Scientist: How does a small protein grip a surface that mixes aromatic and aliphatic helical side chains with an arginine and a partly polar loop? That is the problem posed by this GNAT family N-acetyltransferase from Lactobacillaceae.

The target is: MLFDKTFSQLTTTELFQIYRLRAAVFIVAQSRVVQDPDDVDLIARHIFIKDGDAIVAYARVYPADGGVSFGRVVTAASHRGQGLSRELMDGVMDCIRKYFPGNPIHIHAQEQVERFYHQWGFQSEGAPFILAQTPHVKMTHPAI

The starting minibinder is: NNEDDDEELLDMIFAFEYKDKKSGRTKYLLYLHRKDGKIIAKILPSKKELKEFLDKFPYFSLIPPKGGIIAKRR

Predicted starting complex, target first:
Amino acid sequence: MLFDKTFSQLTTTELFQIYRLRAAVFIVAQSRVVQDPDDVDLIARHIFIKDGDAIVAYARVYPADGGVSFGRVVTAASHRGQGLSRELMDGVMDCIRKYFPGNPIHIHAQEQVERFYHQWGFQSEGAPFILAQTPHVKMTHPAI
Amino acid sequence: NNEDDDEELLDMIFAFEYKDKKSGRTKYLLYLHRKDGKIIAKILPSKKELKEFLDKFPYFSLIPPKGGIIAKRR
């Protein structure tokens, strides 16, 4: 079941599960502790999918750079290959349509998933660059 | 001492259990939510140190969700 909440609408348990899910990449990679929660969390819409009581997919949608952006996209390892990334993206686009109409969409996508975002009409702009030690590409979508 | 973990300054503490690949040991990632809105990340290297840290907050209630602990002021 898909949810779309502001920060203040999140329960303490939901916030815990969101933090845990987002941190899983850094925990698995055993990289230096990164300050993953930030001020964007306070103004974002939090888009997530529950399987029972568990949050298993997540993204955040927020105003940025004269438009709207989204990020922190993650799916639980236990639920990969079940179409949750597509369901999540449909929810992200619905959120943008509802709460950010008329705003162009700008993201920094990991290069390895660039092709995935083409399916929602995103186009790549410019050459790949390194962000958080990983190749990224800027992608854009016209206002909706 | 370290002002970031002063009980009077904190609203909530989230602790996430994980297995450190390098050492093979269980460690804990903490997010300390301050009343002023600042969130501080910290790693504790053992369950013993996690217990010692949380004992500093006797007026917080502990809620043990799957995979960690939430400590929230009563």
């Amino acid at each position: 079941m898909l949810f779309d909440k502001t920060f203040s609408q999140l329960t303490t348990t939901e916030l815990f599960q969101i933090y845990r899910l987002r941190a899983a990449v850094f925990i698995v990679a055993q990289s230096r502790v990164v300050q993953d929660p930030d001020d964007v969390d306070l103004i974002a819409r939090h888009i997530f999918i529950k399987d029972g009581d568990a949050i298993v997919a997540y993204a955040r949608v927020y105003p940025a750079d004269g438009g709207v952006s989204f990020g922190r996209v993650v799916t639980a390892a236990s639920h990969r290959g079940q179409g949750l990334s597509r369901e999540l993206m449909d929810g992200v686009m619905d959120c943008i349509r509802k709460y950010f109409p008329g705003n162009p969409i700008h993201i920094h996508a990991q290069e390895q998933v660039e092709r995935f975002y083409h399916q929602w009409g995103f186009q790549s702009e410019g050459a790949p660059f390194i962000l958080a030690q990983t190749p990224h590409v800027k992608m854009t979508h016209p206002a909706i | 001492n370290n002002e970031d973990d002063d009980e009077e300054l904190l609203d909530m503490i989230f602790a996430f259990e994980y297995k450190d690949k390098k050492s093979g040991r269980t460690k804990y990632l903490l997010y300390l939510h301050r009343k002023d809105g600042k969130i501080i990340a910290k790693i504790l290297p053992s369950k013993k140190e996690l217990k010692e840290f949380l004992d500093k907050f006797p007026y917080f209630s502990l809620i043990p969700p799957k995979g960690g602990i939430i400590a929230k002021r009563r």

Colleague: All the structures and effects here come from computation rather than experiment.

Scientist: The first step is A41->L + K66->P in the binder. What do they replace?

Colleague: A41, on the third strand, makes a backbone hydrogen bond to target Q35, while loop residue K66 grazes target F16 and R20. The pair outperforms the start in silico and becomes the current lead. L41 packs against Q35, P66 stays peripheral, and binder Y18 shifts from target I27 to V28. Added packing or a stiffer loop could be responsible.

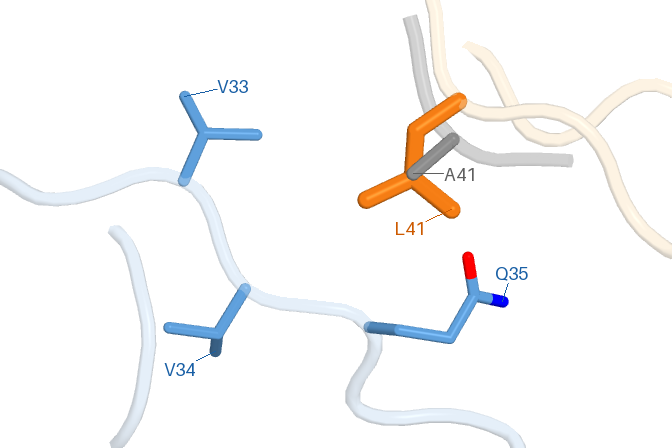
A41->L beside target V33, V34 and Q35, with the old side chain gray, the new one orange and target residues blue. Only one of the repeated predictions is pictured each time, with dashes for its possible hydrogen bonds; the text follows the consensus of the predictions, so the two can differ.

Scientist: What about K21->P + P65->V?

Colleague: Both are in loops, K21 skimming target V28, A29 and S31, and P65 resting on target F16. This design is predicted to bind more tightly and becomes the current lead. P21 settles against V28 and V65 keeps the F16 contact. Binder I39 gains target Y19, though binder H33 loses its hydrogen bond to it. Extra nonpolar contact may explain the gain, but neither replacement is isolated.

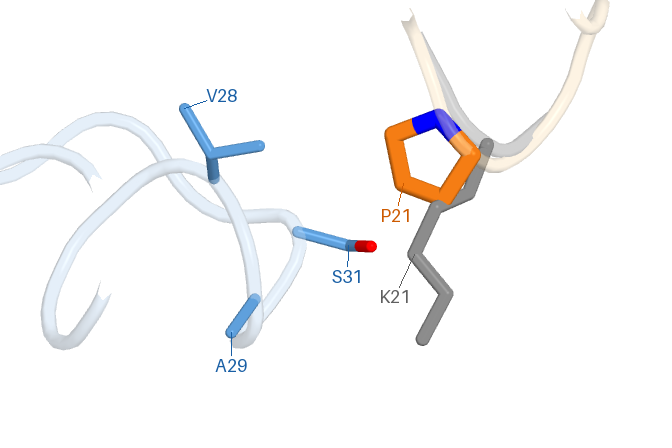
K21->P near target V28, A29 and S31.

Scientist: And H33->Y + P66->Y?

Colleague: H33 lies against target Y19, and the P66 backbone hydrogen-bonds to target Q17. The pair is predicted to be neutral, so the current lead stands. Both contacts persist, and Y66 also reaches target R20, D53 and A54, but binder I39 leaves Y19. A wider footprint need not be a better one.

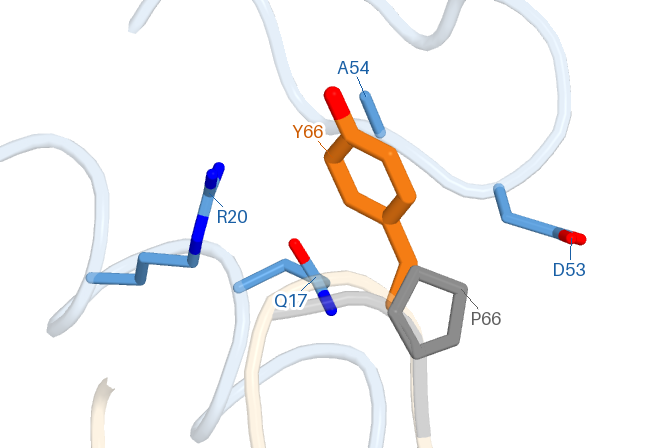
P66->Y with target Q17, R20, D53 and A54.

Scientist: Suppose we take L29->V + L41->I.

Colleague: L29, on the second strand, covers target I27; L41 now only brushes target I27, V33, V34 and Q35. No change in binding is expected. V29 slips off I27, while I41 packs against I27, V33 and Q35, and binder Y31 also meets I27. These neighbors may compensate for the shorter side chain.

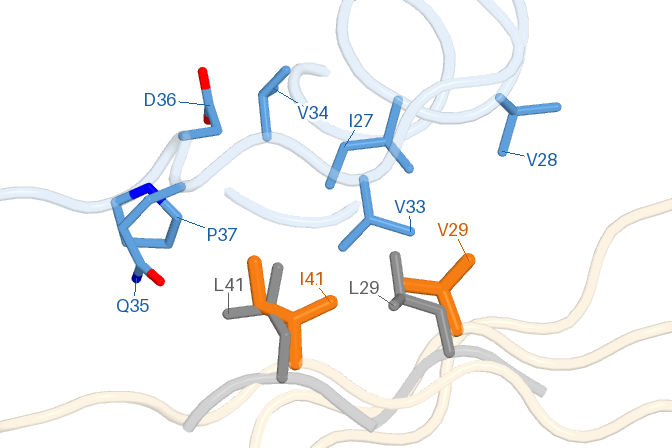
L29->V + L41->I near target I27, V28, V33 and Q35.

Scientist: How does F16->A + P21->R fare?

Colleague: Binder F16, on the first strand, spans the target's own F16, Y19 and R20, and P21 touches target V28. The variant is expected to be a weaker binder. A16 reaches only F16, and R21 hardly meets V28. Both positions give up nonpolar packing, a plausible cause.

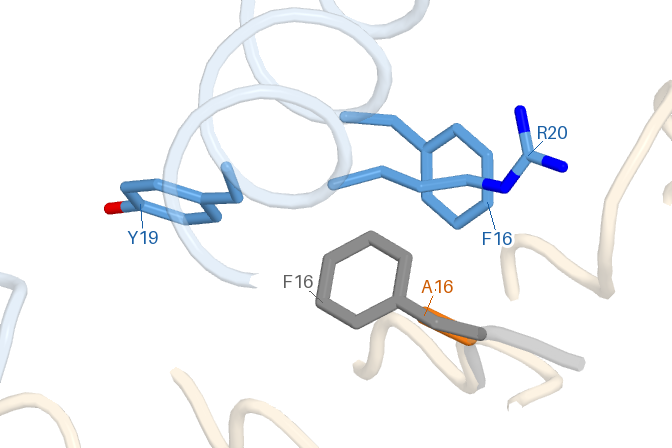
F16->A facing target F16, Y19 and R20.

Scientist: Then F16->E + Y18->I?

Colleague: These replace that same phenylalanine and the tyrosine against target V28. The design underperforms badly in silico. No reliable bound arrangement emerges, so its contacts are unknown. A carboxylate against the target's aromatic rings could be costly to bury, though shortening position 18 may matter too.

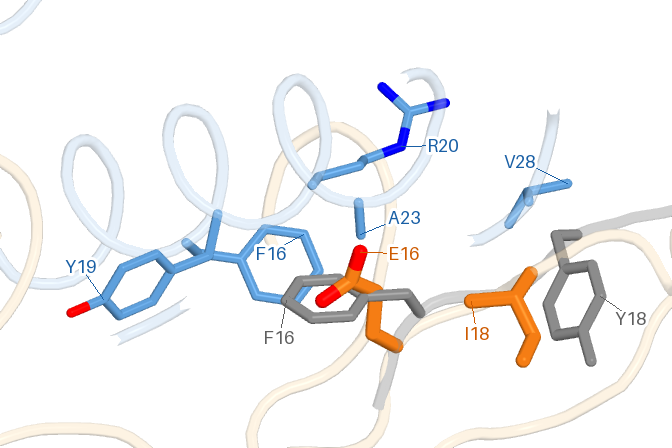
F16->E + Y18->I laid onto the earlier design's pose, near target F16, Y19, R20 and V28.

Scientist: What happens with F14->M + V65->L?

Colleague: Binder F14 contacts target T12, L15, F16 and Y19, while V65 sits on target F16. The result is level with the current lead in silico. M14 retains L15 and F16, L65 retains F16, and binder L41 picks up target V33 and P37. Other sizeable nonpolar side chains seem acceptable here.

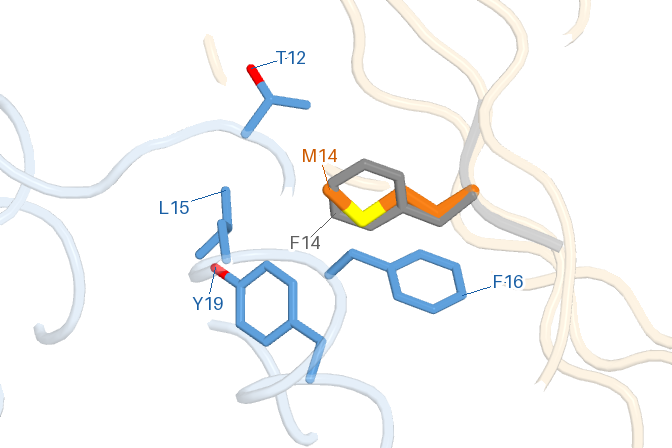
F14->M with target T12, L15, F16 and Y19.

Scientist: Is anything different with Y18->F + H33->F?

Colleague: Y18 leans on target V28 and H33 on target Y19. Predicted binding is about the same. Each phenylalanine keeps its predecessor's partner, suggesting that the rings matter more than their polar atoms.

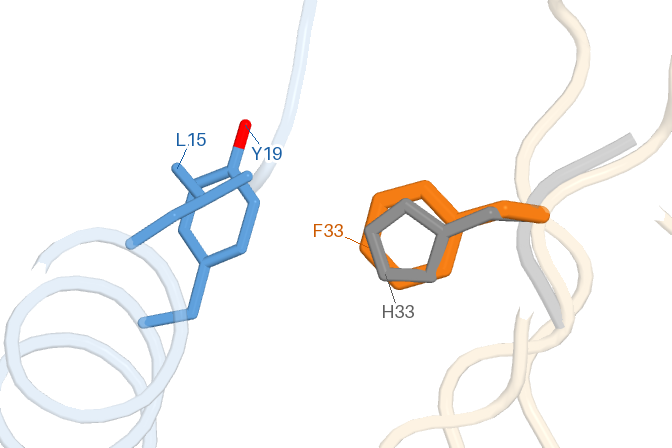
H33->F beside target L15 and Y19.

Scientist: Consider K22->I + L29->G.

Colleague: Loop residue K22 has only a glancing contact with target S31, whereas L29 covers target I27. The pair is predicted to be strongly deleterious. Neither new residue holds a steady contact, and binder F16 and I39 both lose target Y19. Glycine removes a hydrophobic side chain and may loosen the strand, although I22 could contribute.

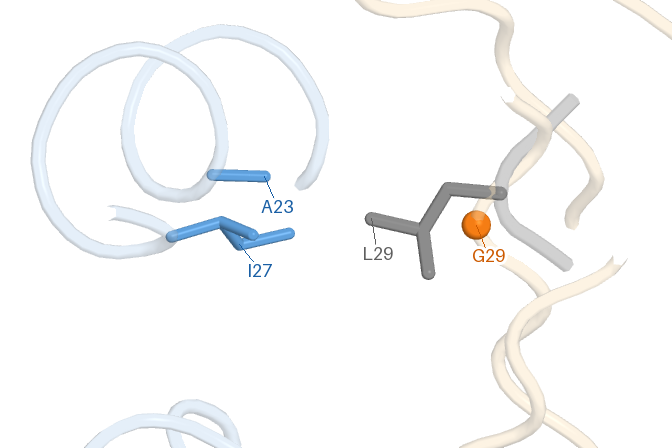
L29->G opposite target A23 and I27.

Scientist: What of Y31->F + I43->V?

Colleague: Binder Y31 packs against target Y19 and P37, and I43 scarcely reaches target V33. These replacements are predicted to be neutral. F31 keeps both partners and adds target I27, while V43 stays marginal. The tyrosine hydroxyl looks dispensable.

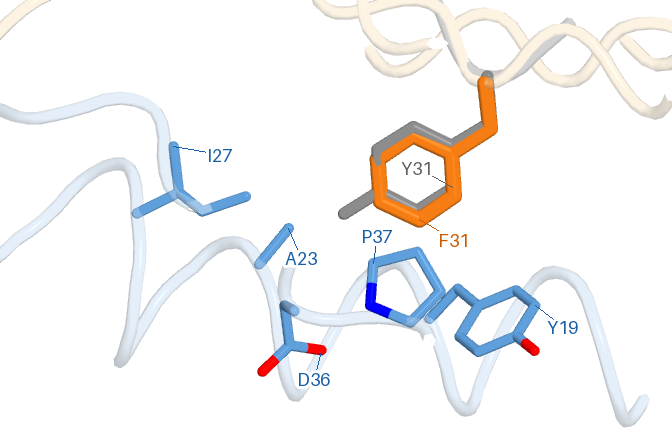
Y31->F among target Y19, I27 and P37.

Scientist: And V65->I + G68->L?

Colleague: Both are loop residues by target F16, V65 pressed against it and G68 just grazing it. This is expected to be a much weaker binder, and no dependable complex is predicted. Since leucine is tolerated at 65, I suspect the lost glycine, which may allow a tight turn, but the two effects aren't separated.

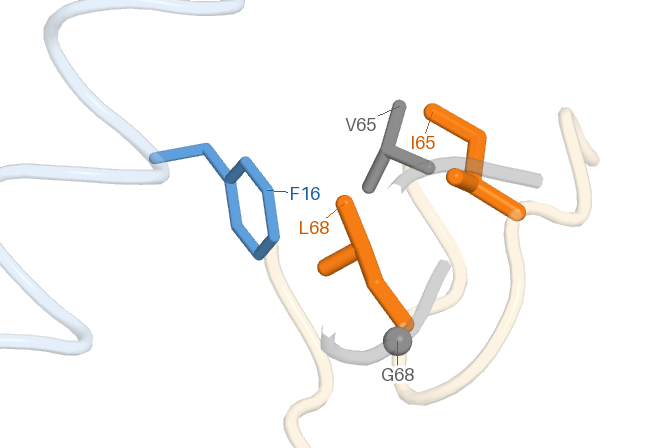
V65->I + G68->L near target F16.

Scientist: How about A15->V + K56->R?

Colleague: Binder A15 is at the fringe of target F16, and K56, in a binder helix, has no steady target partner. The variant matches the current lead in silico. Both positions remain as remote as before, which probably explains it.

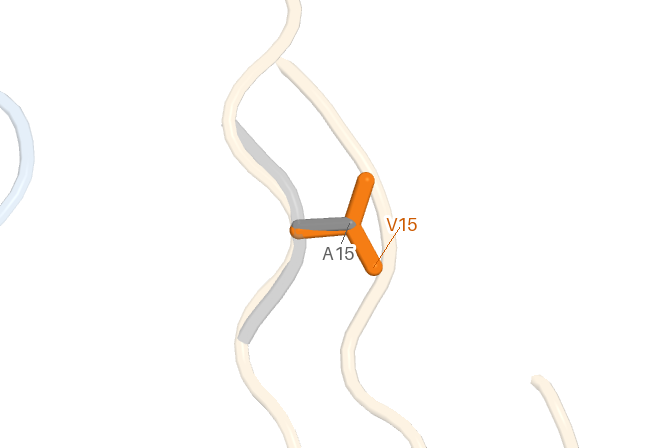
A15->V, with no target residue close enough to be drawn.

Scientist: What does K19->Y + I43->Q do?

Colleague: Binder K19 and I43 lightly touch target V28 and V33, respectively. The design is predicted to bind more weakly. Y19 of the binder finds no steady partner, while Q43 packs against V33. The contacts don't readily explain the decline.

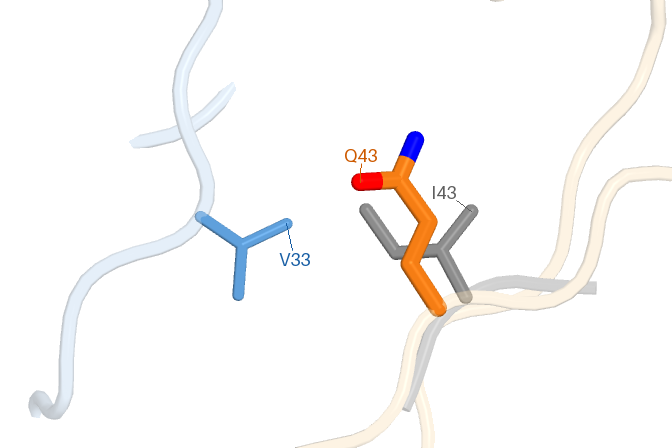
I43->Q beside target V33.

Scientist: Take A15->V + I70->M.

Colleague: A15 again lies at the edge of target F16, and I70, on the fifth strand, contacts target T12 and F16. The predicted effect is neutral. V15 stays peripheral and M70 keeps both partners. Binder K72 loses its hydrogen bond to T12, so that bond seems inessential.

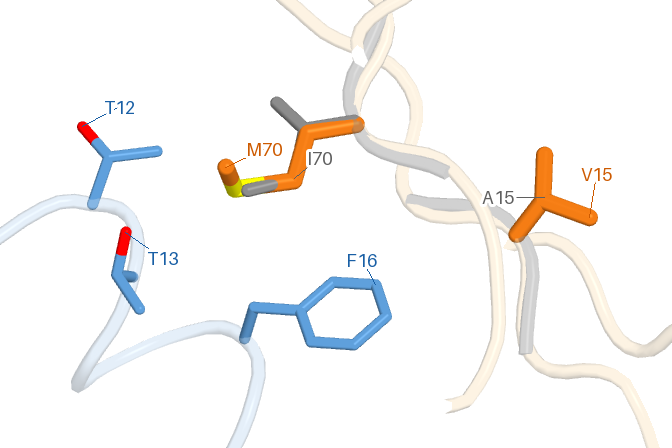
A15->V + I70->M near target T12, T13 and F16.

Scientist: And I39->Y + G67->E?

Colleague: I39 packs against target Y19 and P37, and its backbone hydrogen-bonds to target Q35. Loop residue G67 skims target F16 and R20. The pair underperforms in silico. Y39 preserves those contacts and E67 forms a salt bridge with R20, but binder H33 loses Y19. The larger ring may crowd its neighbor, or the salt bridge may not repay its desolvation cost.

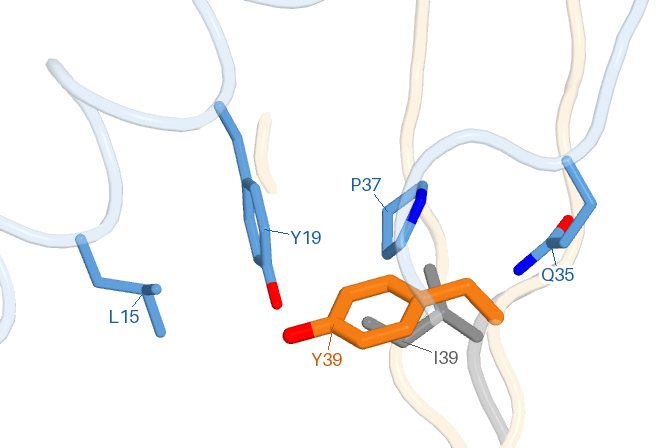
I39->Y with target L15, Y19, Q35 and P37.

Scientist: What about F16->M + G67->Y?

Colleague: Binder F16 bridges target F16, Y19 and R20, and G67 is barely in contact. This variant is expected to bind about as well as the current lead. M16 keeps all those partners, and Y67 lies against R20. Beside the alanine and glutamate results, this suggests position 16 needs nonpolar bulk but not necessarily a ring.

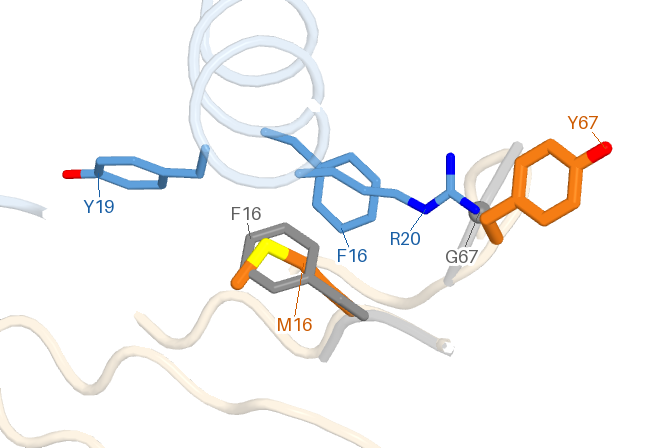
F16->M + G67->Y against target F16, Y19 and R20.

Scientist: Now L29->A + I39->T?

Colleague: L29 covers target I27, and I39 engages target Y19, P37 and Q35. A far weaker binder is expected. A29 hardly reaches I27. T39 still packs against Y19 and P37 and hydrogen-bonds to Y19, but the backbone bond to Q35 disappears, and binder F16 and H33 lose Y19. Shrinking both side chains probably unsettles the hydrophobic center.

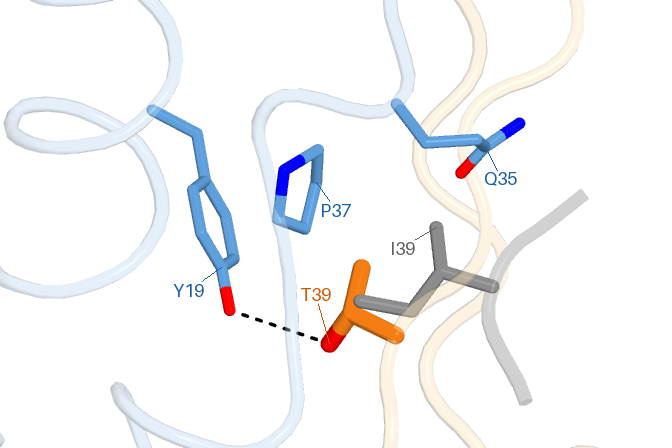
I39->T near target Y19, Q35 and P37.

Scientist: What comes of Y18->W + L29->M?

Colleague: The old residues rest on target V28 and I27, respectively. The combination is predicted to bind much more weakly. M29 still meets I27, but W18 has no stable contact, and binder I39 loses target Y19 and P37. Tryptophan may be too bulky, though methionine's flexibility could also contribute.

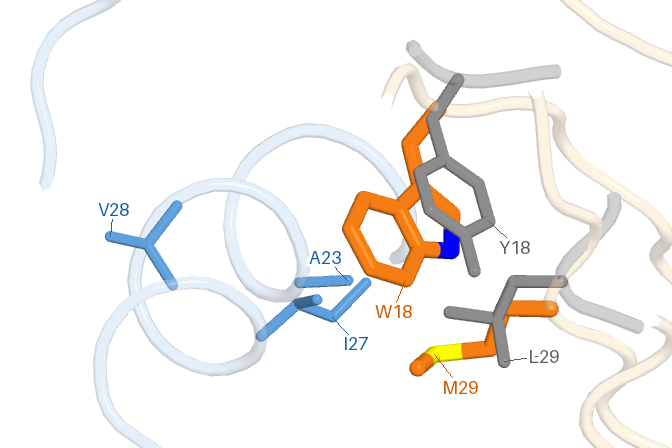
Y18->W + L29->M near target A23, I27 and V28.

Scientist: And L41->T + G67->D?

Colleague: L41 brushes target I27, V33, V34 and Q35, and G67 borders target F16 and R20. The pair is predicted to be markedly deleterious. T41 hydrogen-bonds to Q35 and D67 forms a salt bridge with R20, while binder I39 loses target Y19 and binder K72 loses target T12. Both designs with an acid at 67 decline, unlike the one with tyrosine, so charge may be unwelcome, though the accompanying replacements could be responsible.

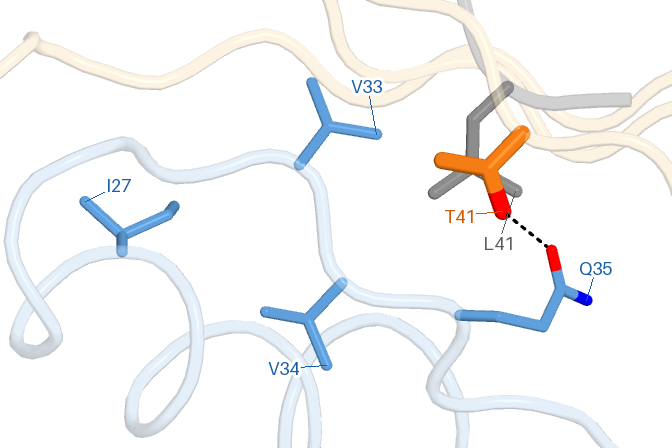
L41->T beside target I27, V33, V34 and Q35.

Scientist: Which design is best overall?

Colleague: The one from the second step, carrying K21->P + A41->L + P65->V + K66->P. It far outperforms the start in silico, with a confidently predicted interface.

Its sequence is: NNEDDDEELLDMIFAFEYKDPKSGRTKYLLYLHRKDGKIILKILPSKKELKEFLDKFPYFSLIPVPGGIIAKRR

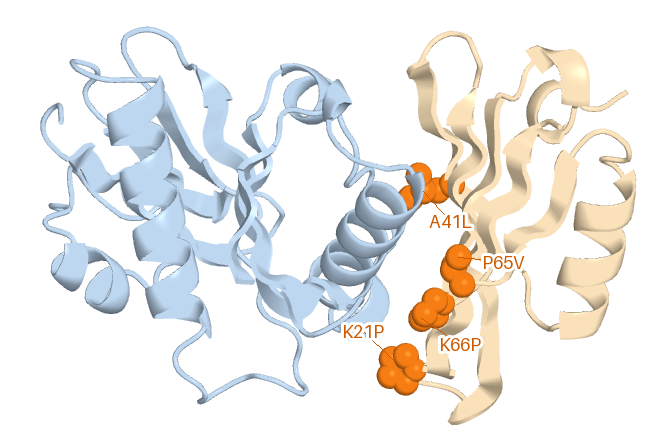
The final complex, with the target pale blue, the binder pale orange and side chains that differ from the start as orange spheres.

Scientist: So what does this target want from a binder?

Colleague: The predictions favor a broad nonpolar face. Binder positions 14 and 16 take phenylalanine or methionine against the target helix bearing F16 and Y19, flanked by aliphatic residues or methionine at 65 and 70. Rings at 31 and 33 and isoleucine at 39 surround target Y19. Leucine at 29 covers target I27, while tyrosine or phenylalanine at 18 and proline at 21 meet target V28. Leucine or isoleucine suits 41, and the backbones of 39 and 66 hydrogen-bond to target Q35 and Q17.

The warnings are tentative because replacements come in pairs. The predictions disfavor alanine or glutamate at 16, glycine or alanine at 29, tryptophan at 18, leucine in place of G68, and acids at 67. Above all, they argue against trading hydrophobic packing for a new hydrogen bond or salt bridge.